Interviewer: The target is UPF0235 protein COU98_01365: MRIFVTAKPDAKQEKIERIDENHFIVWVKEPPIKGKANQAIIKALADFFNLPKSAIQIISGFTSKQKTVEIKCFKMENK

The starting antibody Fv is: VH: EVKLEESGGGLVQPGGSLKLSCAASGFIFIYSHLSWVRQTPDKRLELVAATEPMEGNPYYPDSVKGRFTISRDRAKNTLYLQMSSLKSEDTAMYYCTRAPNPLVMAFGYWGQGTLVTVSA VL: DIVMTQSQKFMSTSVGDRVTVTCKASQNIDNYLAWYQQKPGQSPKGLIYSATTRQSGVPDRFIGSGSGTDFTLTISNVQSGDLAEYFCQQALQAPLTFGAGTKLELK

Designer: All structures and binding effects here are computed predictions, not measurements.

Interviewer: Numbering sequentially along the binder's heavy (HC) and light (LC) chains, how does HC I30L + HC Y31K + HC P102V + LC Y49G alter the interaction?

Designer: HC I30 touches target E21, HC Y31 covers target M1, I3, F24 and F49, HC P102 meets target M1, L51 and C73, and LC Y49 grazes target N50. The predicted interaction is greatly diminished, with no reliable pose. Lysine on a hydrophobic patch is a plausible cause, though not isolated.

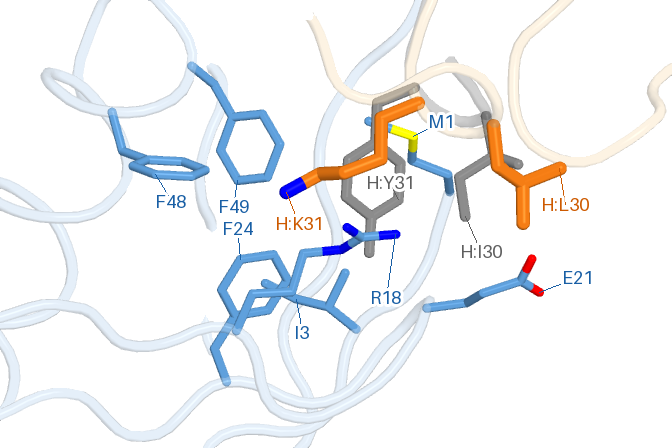
HC Y31K + HC I30L overlaid on the incumbent's pose near target E21, F24 and F49, with old side chains gray, new ones orange and target residues blue. The close-ups each come from a single predicted structure, whose polar contacts are dashed; the discussion ignores those that don't recur across predictions.

Interviewer: Which direction does binding move with LC A94L?

Designer: This CDR-L3 alanine rests against target M76. Predicted binding stays about flat. Leucine keeps that contact and HC A50 and E52 join it, but LC L96 lets go and HC E52 loses its salt bridge to target K75. The changes may cancel.

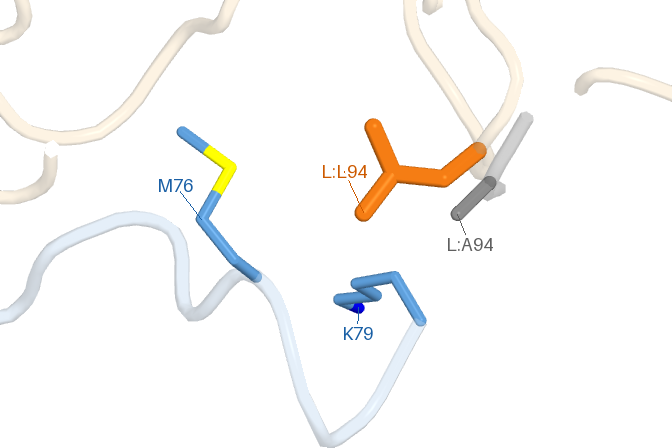
LC A94L beside target M76 and K79.

Interviewer: What does HC P53W + HC P100G + HC M105W + LC A91V do to binding?

Designer: HC M105 lies against target F74 and M76, while the others only brush the target. The candidate impairs predicted binding and cannot be placed confidently. The tryptophans may be too bulky, or glycine may loosen CDR-H3.

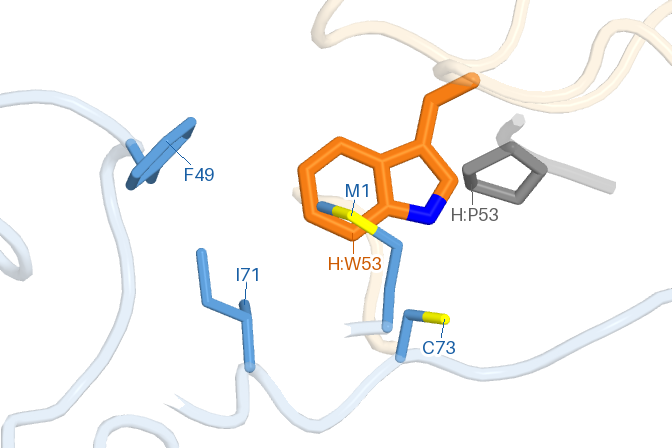
HC P53W beside target M1, F49, I71 and C73.

Interviewer: Is HC P53A beneficial, detrimental or neutral?

Designer: This CDR-H2 proline skims target M1 and C73. The prediction is neutral, so the start remains the incumbent. Alanine skims the same residues, suggesting the ring is dispensable.

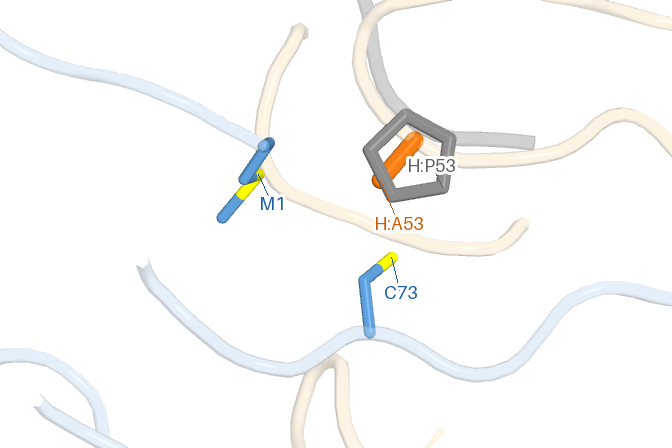
HC P53A beside target M1 and C73.

Interviewer: Does HC N101F + LC L96N lose affinity?

Designer: HC N101 hydrogen-bonds to the backbone of target N50, and LC L96 touches target M76. Yes, much predicted affinity is lost, and no dependable pose emerges. Phenylalanine's side chain cannot make that bond, and asparagine is a poor partner for methionine, so either could be responsible.

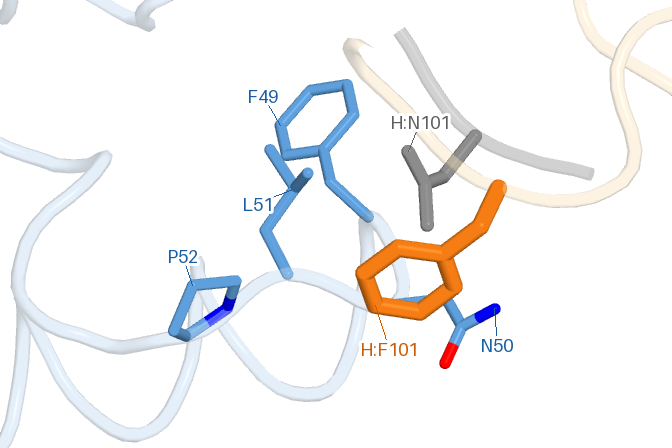
HC N101F overlaid on the incumbent's pose near target N50 and L51.

Interviewer: Is binding diminished with HC Y31L + LC Q55N?

Designer: HC Y31, in CDR-H1, covers its hydrophobic patch and hydrogen-bonds to the backbone of target E21. LC Q55 has no stable contact. No, predicted binding is enhanced, and this becomes the incumbent. Leucine keeps target M1, F24 and F49 without the hydrogen bond, while HC M54 reaches target N22 and LC Y49 bonds to target N50. A compact hydrophobe may fit better, though neither edit is tested alone.

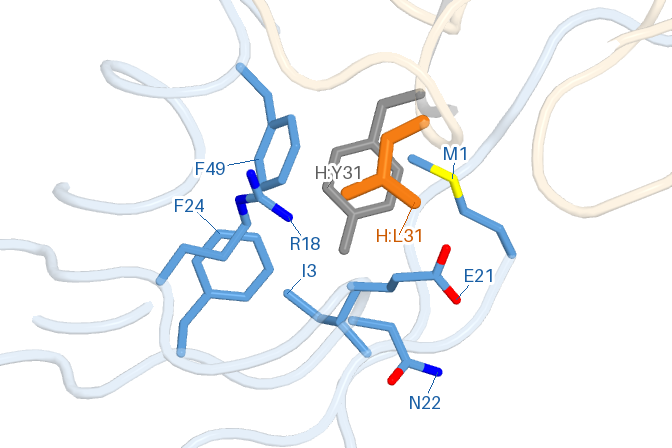
HC Y31L beside target M1, F24 and F49.

Interviewer: How does HC P102W alter the interaction?

Designer: This CDR-H3 proline sits against target M1 and L51, with a backbone-to-backbone hydrogen bond to target F74. The modelled interaction is sharply diminished, with no trustworthy pose. Tryptophan probably overfills the space.

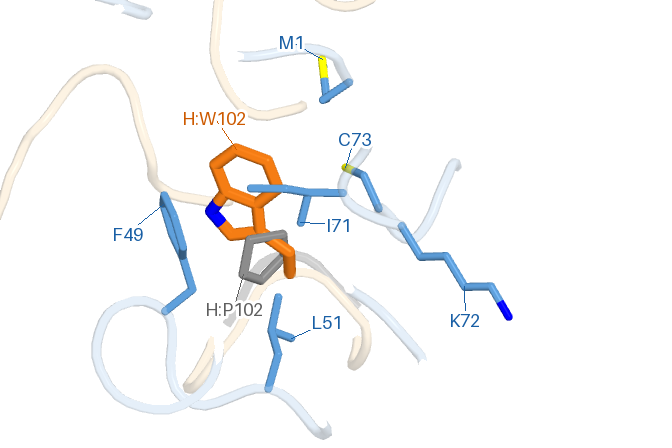
HC P102W beside target M1, L51 and C73.

Interviewer: Which way does binding move with HC Y59L?

Designer: This CDR-H2 tyrosine spans target M76 and N78. Predicted binding moves downward. Leucine retains only M76, so the ring's longer reach seems useful.

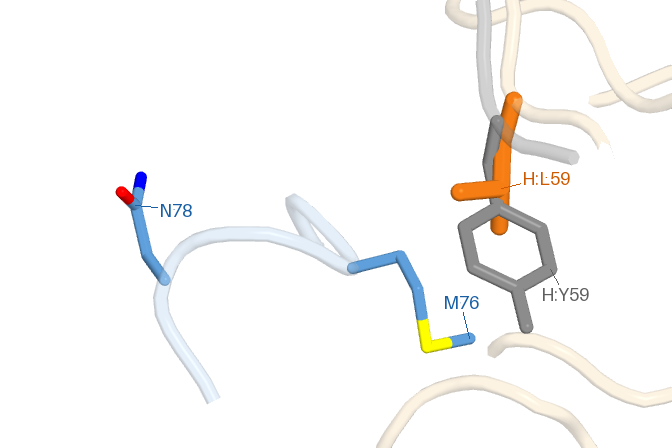
HC Y59L beside target M76 and N78.

Interviewer: What does HC P102L do to binding?

Designer: Again, the proline touches target M1 and L51. The edit enhances predicted binding and joins the incumbent. Leucine keeps those contacts and the backbone bond and adds target C73, while HC L103 gains target A55 and C73. It apparently fills a hydrophobic space too tight for tryptophan.

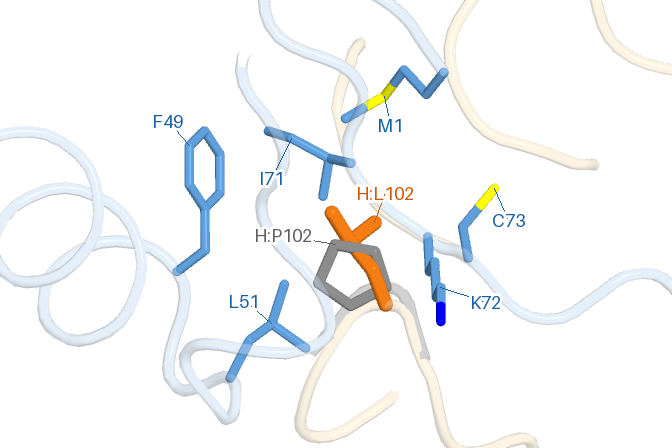
HC P102L beside target M1, L51 and C73.

Interviewer: How would you label HC M54Y + HC L102E + HC L103V + HC M105V?

Designer: HC M54 touches target M1, and the CDR-H3 residues cover a surface including target L51, C73 and F74. It is strongly detrimental in the prediction, with no credible pose. Burying glutamate is probably costly, and the shorter valines may leave gaps.

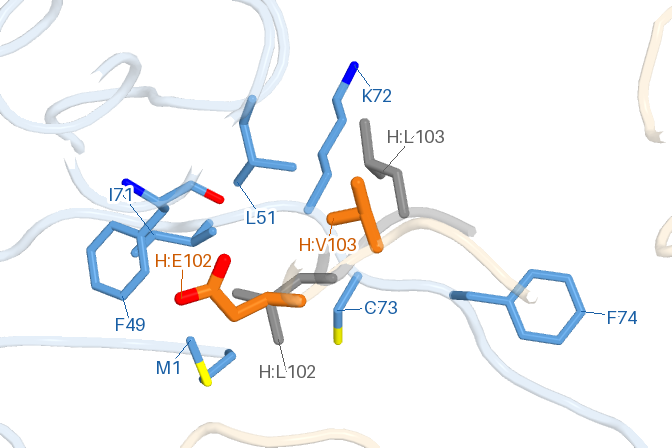
HC L103V + HC L102E overlaid on the incumbent's pose near target L51, C73 and F74.

Interviewer: Does HC Y59S + LC L96V lose affinity?

Designer: Both original residues touch target M76, and the tyrosine also reaches target N78. Yes, predicted affinity is lost. Serine keeps only M76, valine makes no lasting contact, and the salt bridge to target K75 disappears. Both replacements may be too short.

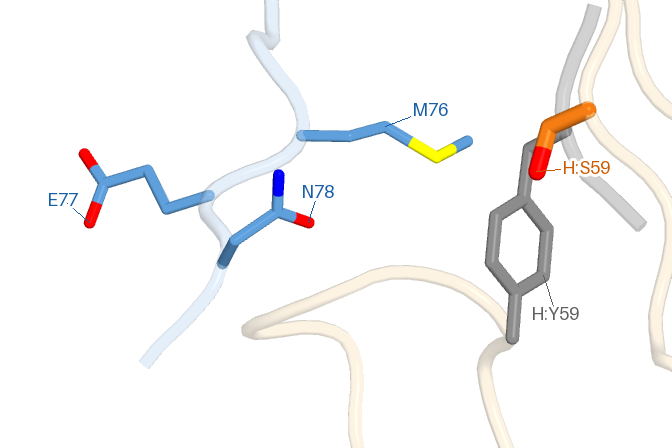
HC Y59S beside target M76, E77 and N78.

Interviewer: Is binding diminished with HC I30V?

Designer: The isoleucine leans on target E21. No, predicted binding is about the same, and the incumbent stays. Valine keeps the contact, so the extra carbon seems unimportant.

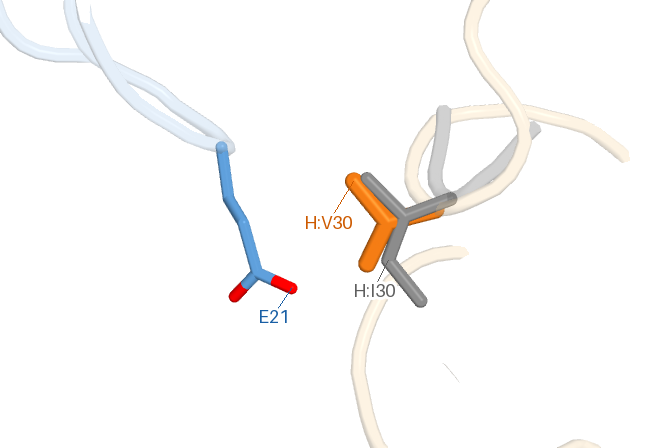
HC I30V beside target E21.

Interviewer: How does HC L31M + HC P53L + HC Y59D + HC L103F alter the interaction?

Designer: HC L31 and P53 share target M1, HC Y59 spans target M76 and N78, and HC L103 nestles among target L51, P52, A55, K72 and C73. The computed interaction is greatly diminished, and the pose is uncertain. Crowding by phenylalanine or losing the tyrosine could contribute.

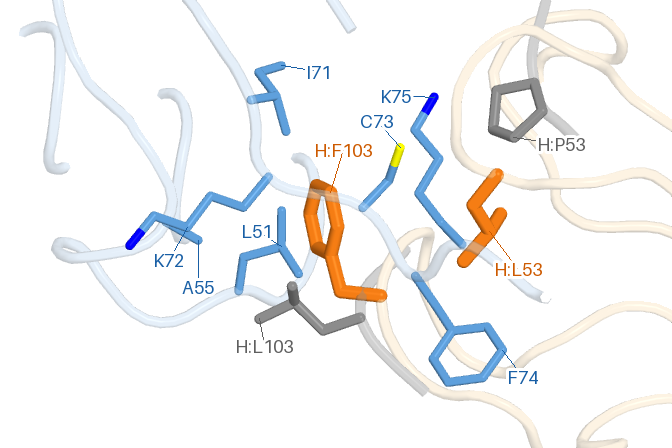
HC L103F + HC P53L overlaid on the incumbent's pose near target L51, A55 and C73.

Interviewer: Where does binding go with HC N101M + HC V104L?

Designer: HC N101 bonds to the backbone of target N50 and touches target L51, while HC V104 grazes target F74. Predicted binding goes down. Leucine still only grazes F74, methionine merely brushes N50, and LC Y49 also loses its bond there. The missing hydrogen bonds are the likeliest cause.

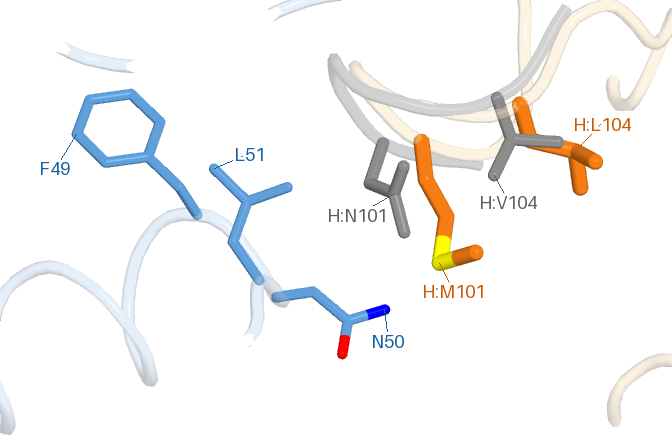
HC N101M + HC V104L with target F49, N50 and L51.

Interviewer: What does HC I30V + HC P58T + LC Y32N + LC A94L do to binding?

Designer: HC I30 touches target E21, HC P58 skims target N78, LC Y32 has no stable contact, and LC A94 meets target M76. The candidate enhances predicted binding and becomes the incumbent. LC L94 now spans target F74 and M76, and HC E52 trades its salt bridge for a bond to the backbone of target M76. Valine keeps target E21, threonine skims M76, and asparagine stays unengaged. Closer packing may help, but HC I30V and LC A94L were each neutral alone, the latter on the starting design, so no single edit earns the credit.

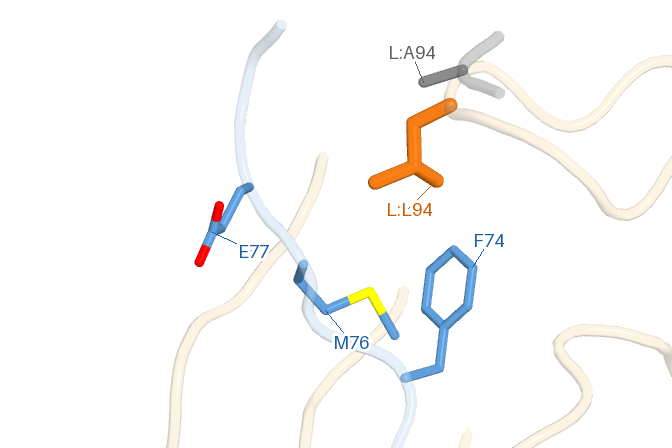
LC A94L beside target F74, M76 and E77.

Interviewer: Is HC V30A + HC E52T + LC L92M + LC L94S beneficial, detrimental or neutral?

Designer: HC V30 touches target E21, HC E52 holds target K75 and M76, LC L92 grazes target F74, and LC L94 covers F74 and M76. The prediction is detrimental. Alanine keeps its contact, but methionine disengages, and threonine and serine scarcely reach the target. A looser hold around target M76 probably outweighs new hydrogen bonds to target N78 and K79.

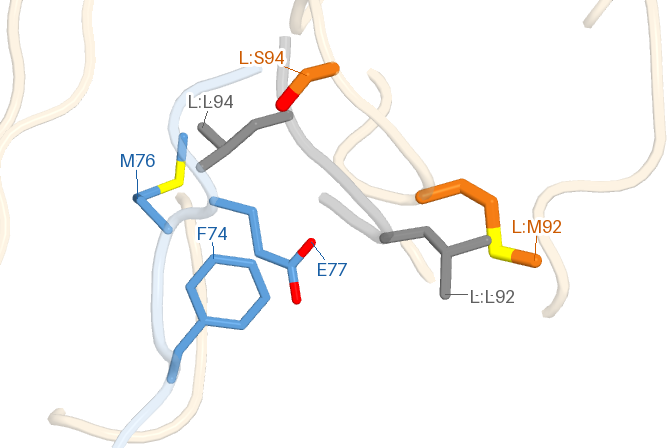
LC L94S + LC L92M with target F74, M76 and E77.

Interviewer: Which design comes out best?

Designer: The incumbent, carrying HC I30V + HC Y31L + HC P58T + HC P102L + LC Y32N + LC Q55N + LC A94L. It is predicted to bind far better than the start, with moderate confidence in its interface.

Its sequence is: VH: EVKLEESGGGLVQPGGSLKLSCAASGFIFVLSHLSWVRQTPDKRLELVAATEPMEGNTYYPDSVKGRFTISRDRAKNTLYLQMSSLKSEDTAMYYCTRAPNLLVMAFGYWGQGTLVTVSA VL: DIVMTQSQKFMSTSVGDRVTVTCKASQNIDNNLAWYQQKPGQSPKGLIYSATTRNSGVPDRFIGSGSGTDFTLTISNVQSGDLAEYFCQQALQLPLTFGAGTKLELK

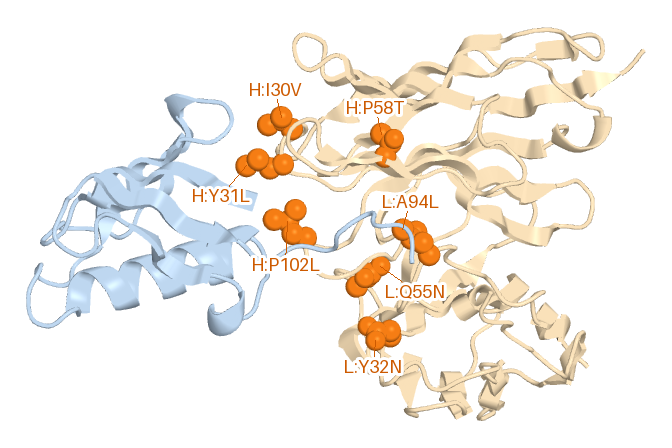
The final complex, with the target pale blue, the binder pale orange and side chains that differ from the start as orange spheres.

Interviewer: What does this target want from a binder?

Designer: The predictions favor medium-sized hydrophobic side chains, supported by hydrogen bonds to the target's backbone. The clearest case is leucine at HC 102, against target L51 and C73. Combined edits suggest leucine also suits HC 31, on target M1, F24 and F49, and HC 103, beside target P52.

Around target F74 and M76, they favor tyrosine at HC 59 and, less certainly, methionine at HC 105 and leucine at LC 94. Asparagine at HC 101 and glutamate at HC 52 supply the polar anchors, while HC 30 and HC 53 tolerate slight trimming.

They disfavor tryptophan at HC 102 and shorter side chains at HC 59. On the evidence of combined edits only, they also disfavor charge at HC 31 or HC 102 and hydrophobic replacements at HC 101.